# Editing a nanobody against an Ideonella NTF2-family protein

The target is a nuclear transport factor 2 (NTF2) family protein from an unclassified Ideonella. The site spans several strands and their neighbouring helices and loops, with both hydrophobic and polar residues.

Target sequence, possibly one domain of the protein: MTAGLSLASLPRRFARPLLAACMACLPALAAAATTEEELRAVEDQRQEAIRIQDFATLGRIYAPEFVAVDGSGQVIDRSQLFQVFAKGGSAQKFSTDEIRVLDLGETAVFIGRLVARAPTGVITYSARFSHVFVRRDGHWLCVSGQSTTIPEP

Starting binder, a 121-residue nanobody: QVQLVESGGGSVQAGGSLRLSCAASGYTLSDYTVAWFRQAPGKGDERVAVIDLSSGTTNYADSVKGRFTISQDNAKNTVYLQMNSLKPEDTALYYCASIRDGGGFVPFTNWGQGTQVTVSS

Predicted starting complex, target first:
């Protein structure tokens, strides 16, 4: 009967499951990211991937069926867009601000202002753009877009 | 090795002329927009002249219209700013930028370091 006393002590120590820790942390559970937060992160990843020529990452952002209307009114596909990205290096940082997200559940529209700034802080180029995202297998894929250049004042 | 380099700055007396150059290397300007900016001490940047190299369309700030002329030499991959009838208030650091729309989804932009223009009375 001496072996039974040792087993009774061990099951209590091993019976501290992750579930009890989860129950103790209920008030501190982090909220799930909003669609806007997720798509802001995708936009940051897109900009960095273009800058460093990371086409593996760009291929995870843009759906194979992607089509867009470019600033000249031409319809372009993903391969053509990637050729545009591959031709360009930029010596200058750019960013996206004035973000608006229309959350439709499994679809979202991301609207932003693409901005290039001189080292002095002045805006030298800006365009209003939209990207249409669909949720597929737990992540966002860009399926379409369009942009329009913002005239300088 | 993409570069944009200004030259042609210097000191002149009021009423004088200067010609600034904005030369690109490592890329071709022919599909770009090129703009000249100036920064005077204690003032914000002013966009003084713009040329769309694909169309040849130009635009000028009111402060320089009729005195400054922007032009291109595609064979030299260079844009010029001819500055005539210079005034002391034209004293500034002048710099150029080249901009091409990447289908509206990325800007292709480059800046020069600038060239100083000083106009004395």
């Amino acid at each position: 009967m001496t072996a039974g006393l040792s087993l009774a002590s061990l099951p209590r120590r091993f019976a501290r499951p992750l579930l009890a820790a989860c129950m103790a942390c209920l008030p501190a559970l982090a909220a799930a990211a909003t669609t806007e937060e997720e798509l802001r992160a995708v936009e940051d990843q897109r900009q960095e991937a273009i800058r460093i020529q990371d086409f593996a990452t760009l291929g995870r952002i843009y759906a194979p069926e992607f089509v867009a209307v470019d600033g000249s009114g031409q319809v372009i596909d993903r391969s053509q867009l990637f050729q545009v990205f591959a031709k360009g290096g930029s010596a200058q940082k750019f960013s996206t601000d004035e973000i608006r997200v229309l959350d439709l559940g499994e679809t979202a529209v991301f609207i932003g202002r693409l901005v290039a700034r001189a080292p002095t802080g002045v805006i030298t180029y800006s365009a209003r753009f939209s990207h249409v995202f669909v949720r597929r297998d737990g992540h966002w894929l860009c399926v379409s877009g369009q942009s329009t250049t913002i005239p300088e004042p | 090795q993409v570069q944009l380099v200004e030259s042609g700055g210097g000191s002149v007396q009021a009423g004088g002329s200067l010609r600034l150059s904005c030369a690109a290397s490592g890329y071709t300007l022919s599909d770009y927009t090129v703009a000249w900016f100036r920064q005077a001490p204690g003032k914000g940047d002013e966009r003084v002249a713009v040329i769309d190299l694909s169309s040849g369309t130009t635009n000028y700030a009111d402060s320089v219209k009729g005195r400054f002329t922007i032009s291109q030499d595609n064979a030299k991959n260079t844009v010029y700013l001819q500055m005539n009838s210079l005034k002391p208030e034209d004293t500034a650091l002048y710099y150029c930028a080249s901009i091409r729309d990447g289908g509206g989804f990325v800007p292709f932009t480059n800046w020069g370091q600038g060239t100083q223009v000083t106009v004395s009375s």

All structures and binding outcomes here are computer predictions, not measurements. Numbering is sequential along each chain and follows no antibody scheme. Each mutant is made from, and compared with, the best design so far, called the parent. All edits are to the binder.

## Asp101→Pro/Thr109→Ala

With Asp101→Pro/Thr109→Ala, both in CDR3, binding is expected to decrease relative to the parent. Binder Asp101 hydrogen-bonds to target Tyr125 and Thr149, and binder Thr109 rests against target Gln92. Proline cannot make those bonds and alanine has less reach, but the mutant cannot be placed reliably, so the cause is uncertain. The starting design remains the parent.

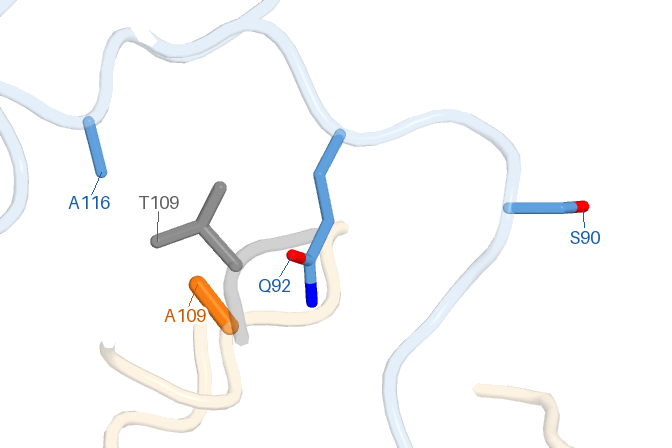
Thr109→Ala near target Ser90, Gln92 and Ala116, with the old side chain gray, the new one orange and target residues blue. Here and below, any dashes link polar atoms that lie close in one sampled model; a bond that most other predictions lack is treated as absent in the text.

## Gly102→Tyr/Val106→Thr

The binder bearing Gly102→Tyr/Val106→Thr is predicted to stick far better than the parent. In CDR3, Gly102 only grazes target Val84, whereas tyrosine lies against both Ile76 and Val84, plausibly burying their hydrophobic surface. Binder Thr106 keeps valine's contacts with target Phe85 and Phe94 but loses Ile50.

The binder also shifts, and among other changes its Arg100 gains a salt bridge to target Asp70. Neither edit can be credited alone, and both are carried forward.

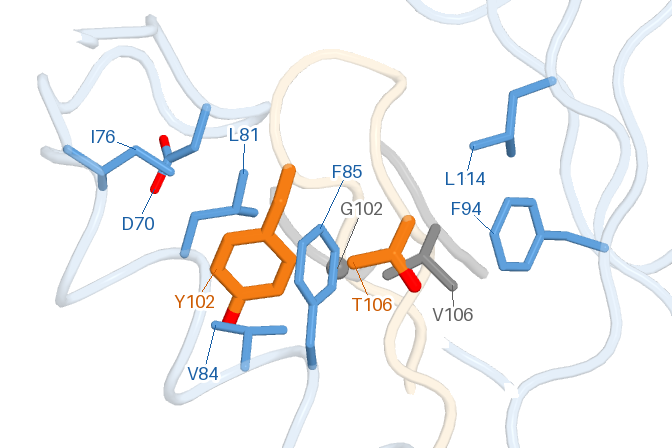
Gly102→Tyr/Val106→Thr with target Ile76, Val84, Phe85 and Phe94.

## Ile99→Asn/Arg100→Leu/Phe105→Gly

The prediction for the CDR3 mutant Ile99→Asn/Arg100→Leu/Phe105→Gly is a far worse binder. The parent's Phe105 fills a pocket that includes target Tyr62, Phe66, Leu81 and His131. Glycine keeps the backbone hydrogen bond to target Arg46 but has no ring to bury. Binder Leu100 loses the salt bridge, while Asn99 still touches target Tyr125 in a shifted pose. The emptied pocket and lost charge pair may both contribute.

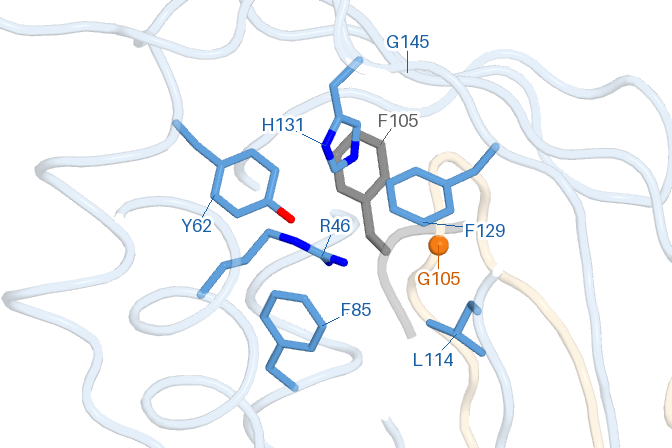
Phe105→Gly with target Arg46, Tyr62, Phe85 and His131.

## Gly103→Asn

One would expect the Gly103→Asn mutant to bind much more weakly than the parent. The backbone of this CDR3 glycine hydrogen-bonds to target His131. Asparagine may crowd that close approach or alter the loop's shape, though there is no dependable structure to show it.

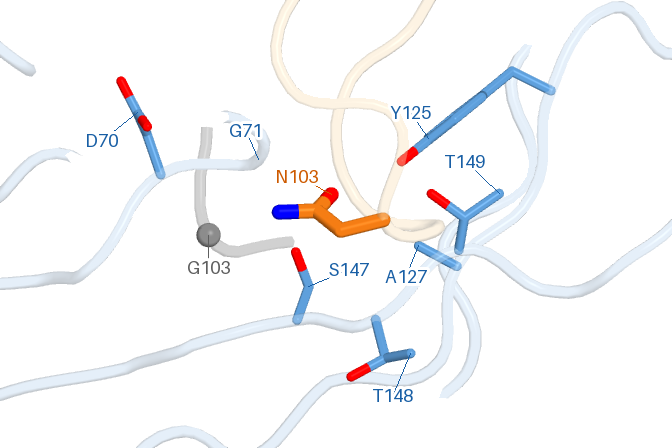
Gly103→Asn laid onto the parent's pose, near target Asp70, Gly71 and Ser147.

## Gly103→Val

Computed binding strength for Gly103→Val is far lower than for the parent. Valine keeps the bond to target His131 and adds contacts with Asp70, Gly145 and Gln146. Farther away, binder Asp31 loses its packing against target Ser72, as does binder Asp45 against target Thr120, and binder Arg47 loses its hydrogen bond to target Thr124. These losses may outweigh the local gains, and the parent stays.

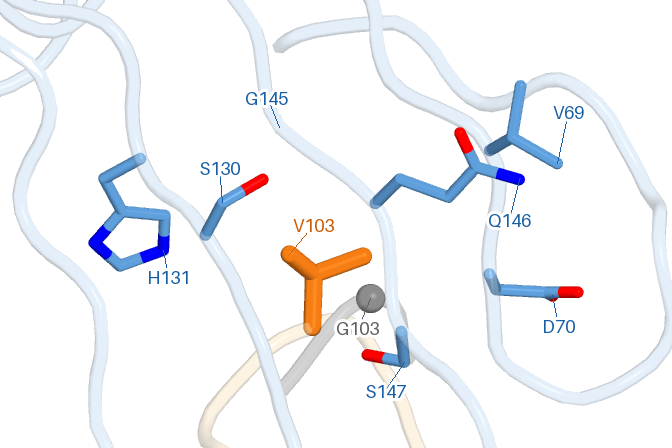
Gly103→Val with target Asp70, His131, Gly145 and Gln146.

## Phe105→Trp/Phe108→Trp/Thr109→Ile

Once Phe105→Trp/Phe108→Trp/Thr109→Ile is introduced, binding is expected to fall sharply. In the parent's CDR3, Phe108 lies along target Lys87, Gly88 and Gln92, and the binder's Thr109 backbone bonds to that glutamine. Tryptophan may be too large for the pocket around binder position 105, but the modelled placement is too uncertain to tell.

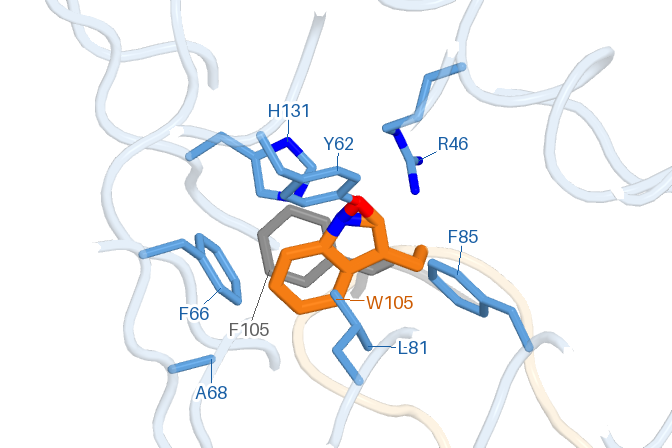
Phe105→Trp with target Tyr62, Phe66, Leu81 and His131.

## Val50→Ile/Gly103→Ala/Phe105→Leu

The binder bearing Val50→Ile/Gly103→Ala/Phe105→Leu is predicted to hold the target far less well than the parent does. Position 50, in CDR2, makes no lasting contact before or after. As the pose shifts, binder Ala103 loses the bond to target His131, and binder Leu105 touches target Arg46 and Phe85 in place of the former pocket contacts. Leucine probably cannot match a flat ring among the target's aromatics, though its effect is not isolated.

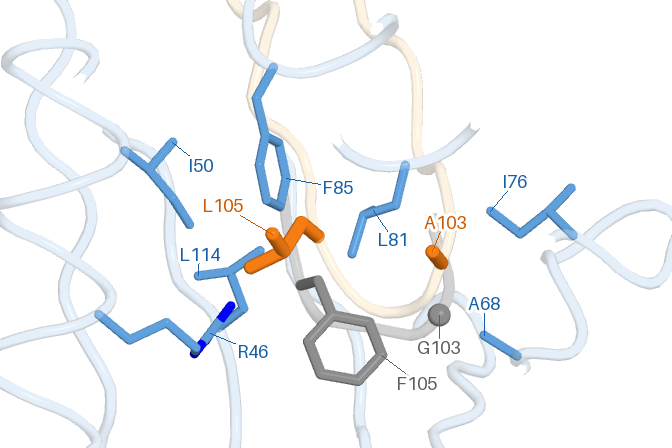
Gly103→Ala/Phe105→Leu with target Arg46, Ala68, Ile76 and Phe85.

## Ile99→Val/Thr106→Leu

Ile99→Val/Thr106→Leu is modelled as a much poorer binder. The parent's Ile99 leans on target Tyr125, and its Thr106 on target Phe85 and Phe94. Shortening one side chain and enlarging the other could spoil the fit, but no trustworthy pose shows how.

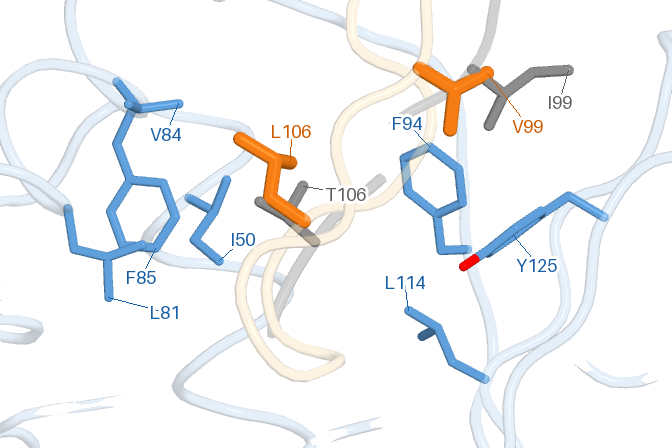
Ile99→Val/Thr106→Leu with target Phe85, Phe94 and Tyr125.

## Asp101→Thr/Pro107→Tyr

One would expect Asp101→Thr/Pro107→Tyr to bind far more weakly than the parent. There, binder Asp101 hydrogen-bonds to target Tyr125 and Ser147, and CDR3 Pro107 sits on target Phe94, Leu114 and Ala116. The new contacts are unresolved, but threonine lacks the carboxylate that suits those hydroxyls, and tyrosine may overfill the hydrophobic patch.

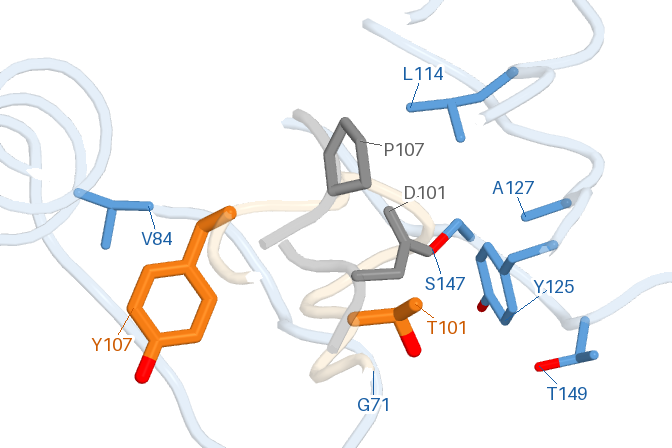
Asp101→Thr/Pro107→Tyr laid onto the parent's pose, near target Leu114, Tyr125 and Ser147.

## Val50→Ile/Gly103→Ser/Phe105→Tyr

Predicted affinity for Val50→Ile/Gly103→Ser/Phe105→Tyr is far below the parent's. Binder Val50 has no stable contact to lose. The other edits bring hydroxyls to the loop beside target His131 and to the largely nonpolar pocket, where burying them could be costly. Without a reliable structure, this remains a guess.

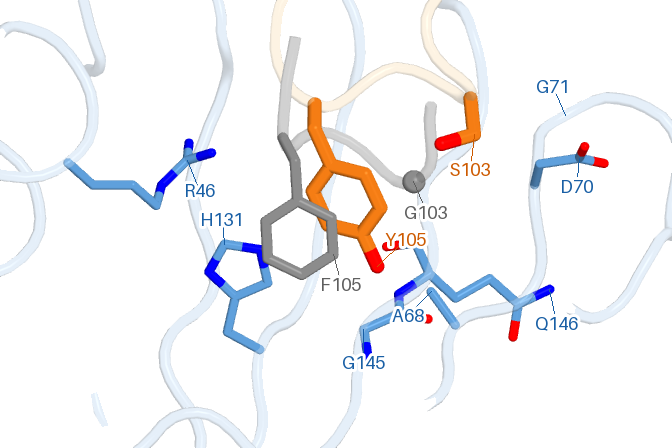
Gly103→Ser/Phe105→Tyr with target Arg46, Ala68, Asp70 and His131.

## Ile99→Arg/Thr106→Val/Pro107→Met

With Ile99→Arg/Thr106→Val/Pro107→Met, binding is expected to drop steeply. Valine restores the starting residue at 106, while longer side chains replace those touching target Tyr125 and the Leu114 patch. The mutant finds no convincing placement, so contacts do not explain the result.

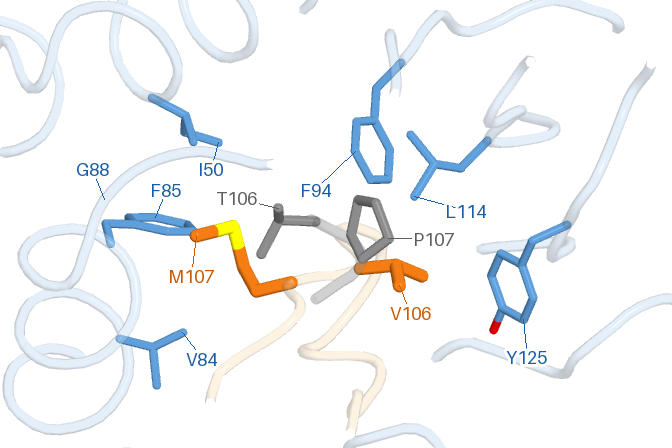
Thr106→Val/Pro107→Met with target Phe85, Phe94, Leu114 and Tyr125.

## Ile99→Met/Gly103→Ser

The binder carrying Ile99→Met/Gly103→Ser is predicted to stick far worse than the parent. Flexible methionine replaces a branched side chain against target Tyr125, and serine may restrict the backbone that bonds to target His131. The pose is uncertain, and either edit could be responsible.

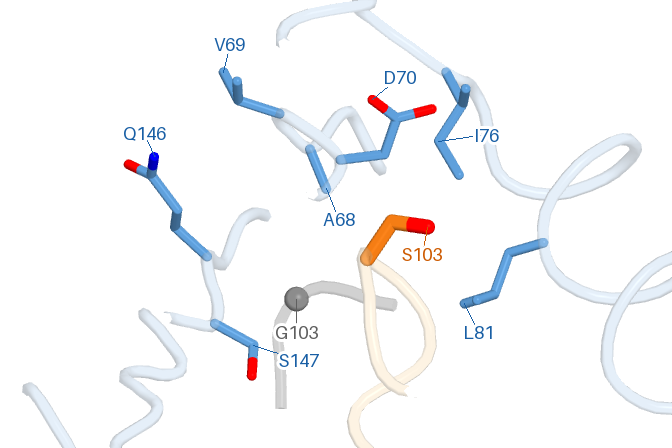
Gly103→Ser with target Ala68, Asp70, Gln146 and Ser147.

## Asp31→Asn/Gly103→Asn

Asp31→Asn/Gly103→Asn is computed to be a far worse binder. Asp31, in CDR1, touches target Ser72 in the parent, and the mutant's contacts cannot be assigned. Gly103→Asn is strongly unfavourable alone, so this says little about removing the charge at 31.

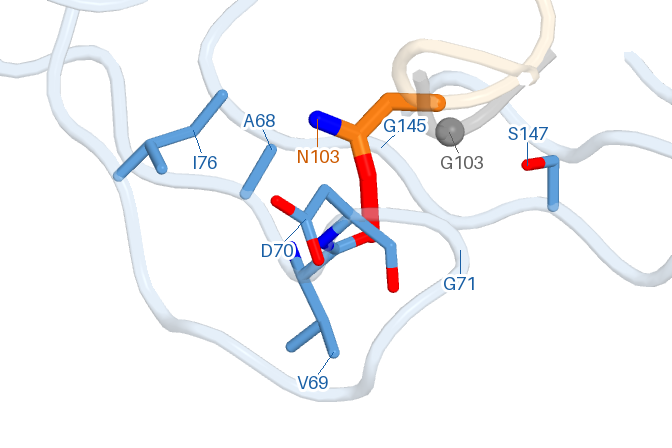
Gly103→Asn with target Ala68, Asp70, Gly145 and Ser147.

## Pro107→Val

One would expect Pro107→Val to bind more tightly than the parent. Valine keeps the contacts with target Phe94 and Leu114 and trades Ala116 for Tyr125. A compact, branched side chain appears to suit this hydrophobic patch, and removing proline's ring may also relax the loop. The edit is carried forward.

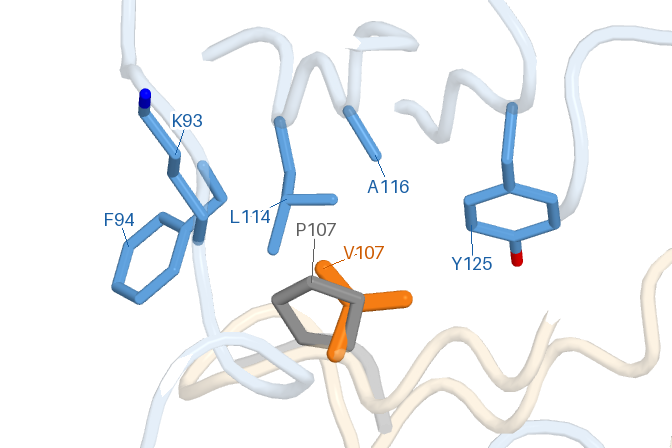
Pro107→Val with target Phe94, Leu114, Ala116 and Tyr125.

## Asp52→Gln/Gly103→Val/Phe108→Gln

Modelled binding strength for Asp52→Gln/Gly103→Val/Phe108→Gln is higher than for the parent. In CDR2, Asp52 has no persistent contact, whereas the longer glutamine hydrogen-bonds to target Thr149. Binder Val103 keeps the backbone bond to target His131 and nestles against Ala68, Asp70, Gly145 and Gln146. Binder Gln108 retains target Val84 but gives up Lys87 and Gln92.

Gly103→Val fares badly alone on the earlier parent, so its effect may depend on Val107 or the glutamines, or the glutamines may simply outweigh its cost. All three edits are kept.

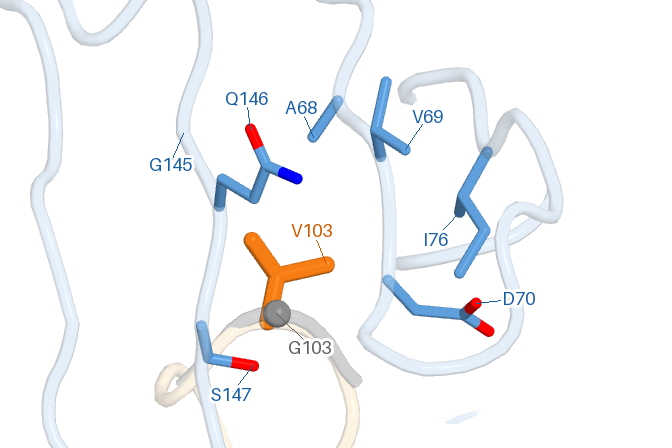
Gly103→Val with target Ala68, Asp70, Gly145 and Gln146.

## The final design and what the target wants

The best design is Asp52→Gln/Gly102→Tyr/Gly103→Val/Val106→Thr/Pro107→Val/Phe108→Gln. It is predicted to bind far better than the start, with a confidently modelled interface.

Final sequence: QVQLVESGGGSVQAGGSLRLSCAASGYTLSDYTVAWFRQAPGKGDERVAVIQLSSGTTNYADSVKGRFTISQDNAKNTVYLQMNSLKPEDTALYYCASIRDYVGFTVQTNWGQGTQVTVSS

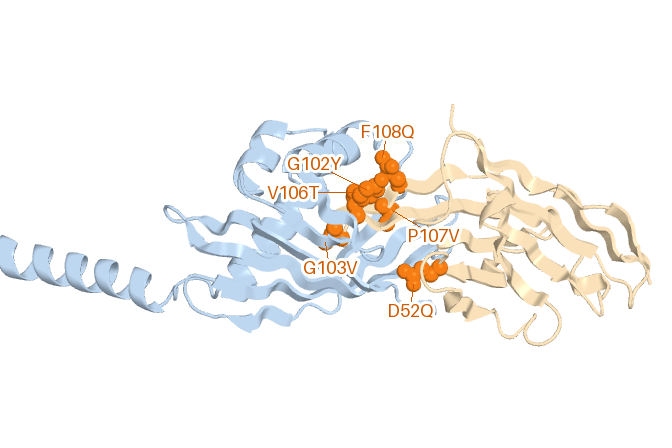
The final complex, with the target pale blue, the binder pale orange and side chains that differ from the start as orange spheres.

The predictions favor an interface carried by CDR3, with Phe105 in the target's aromatic pocket, Tyr102 over target Ile76 and Val84, and compact Thr106 and Val107 on the neighbouring hydrophobic surface. Polar residues support this core: binder Arg100 pairs with target Asp70, binder Asp101 with target Tyr125 and Ser147, and binder Gln52 with target Thr149.

They disfavor mutants that replace binder Ile99, Asp101 or Phe105, or put bulky residues at 106 or 107, although those edits appear only in combinations. Position 103 needs the most care: asparagine is unfavourable alone, mutants with serine or alanine fare poorly, and valine features in an improvement only alongside Gln52, Val107 and Gln108.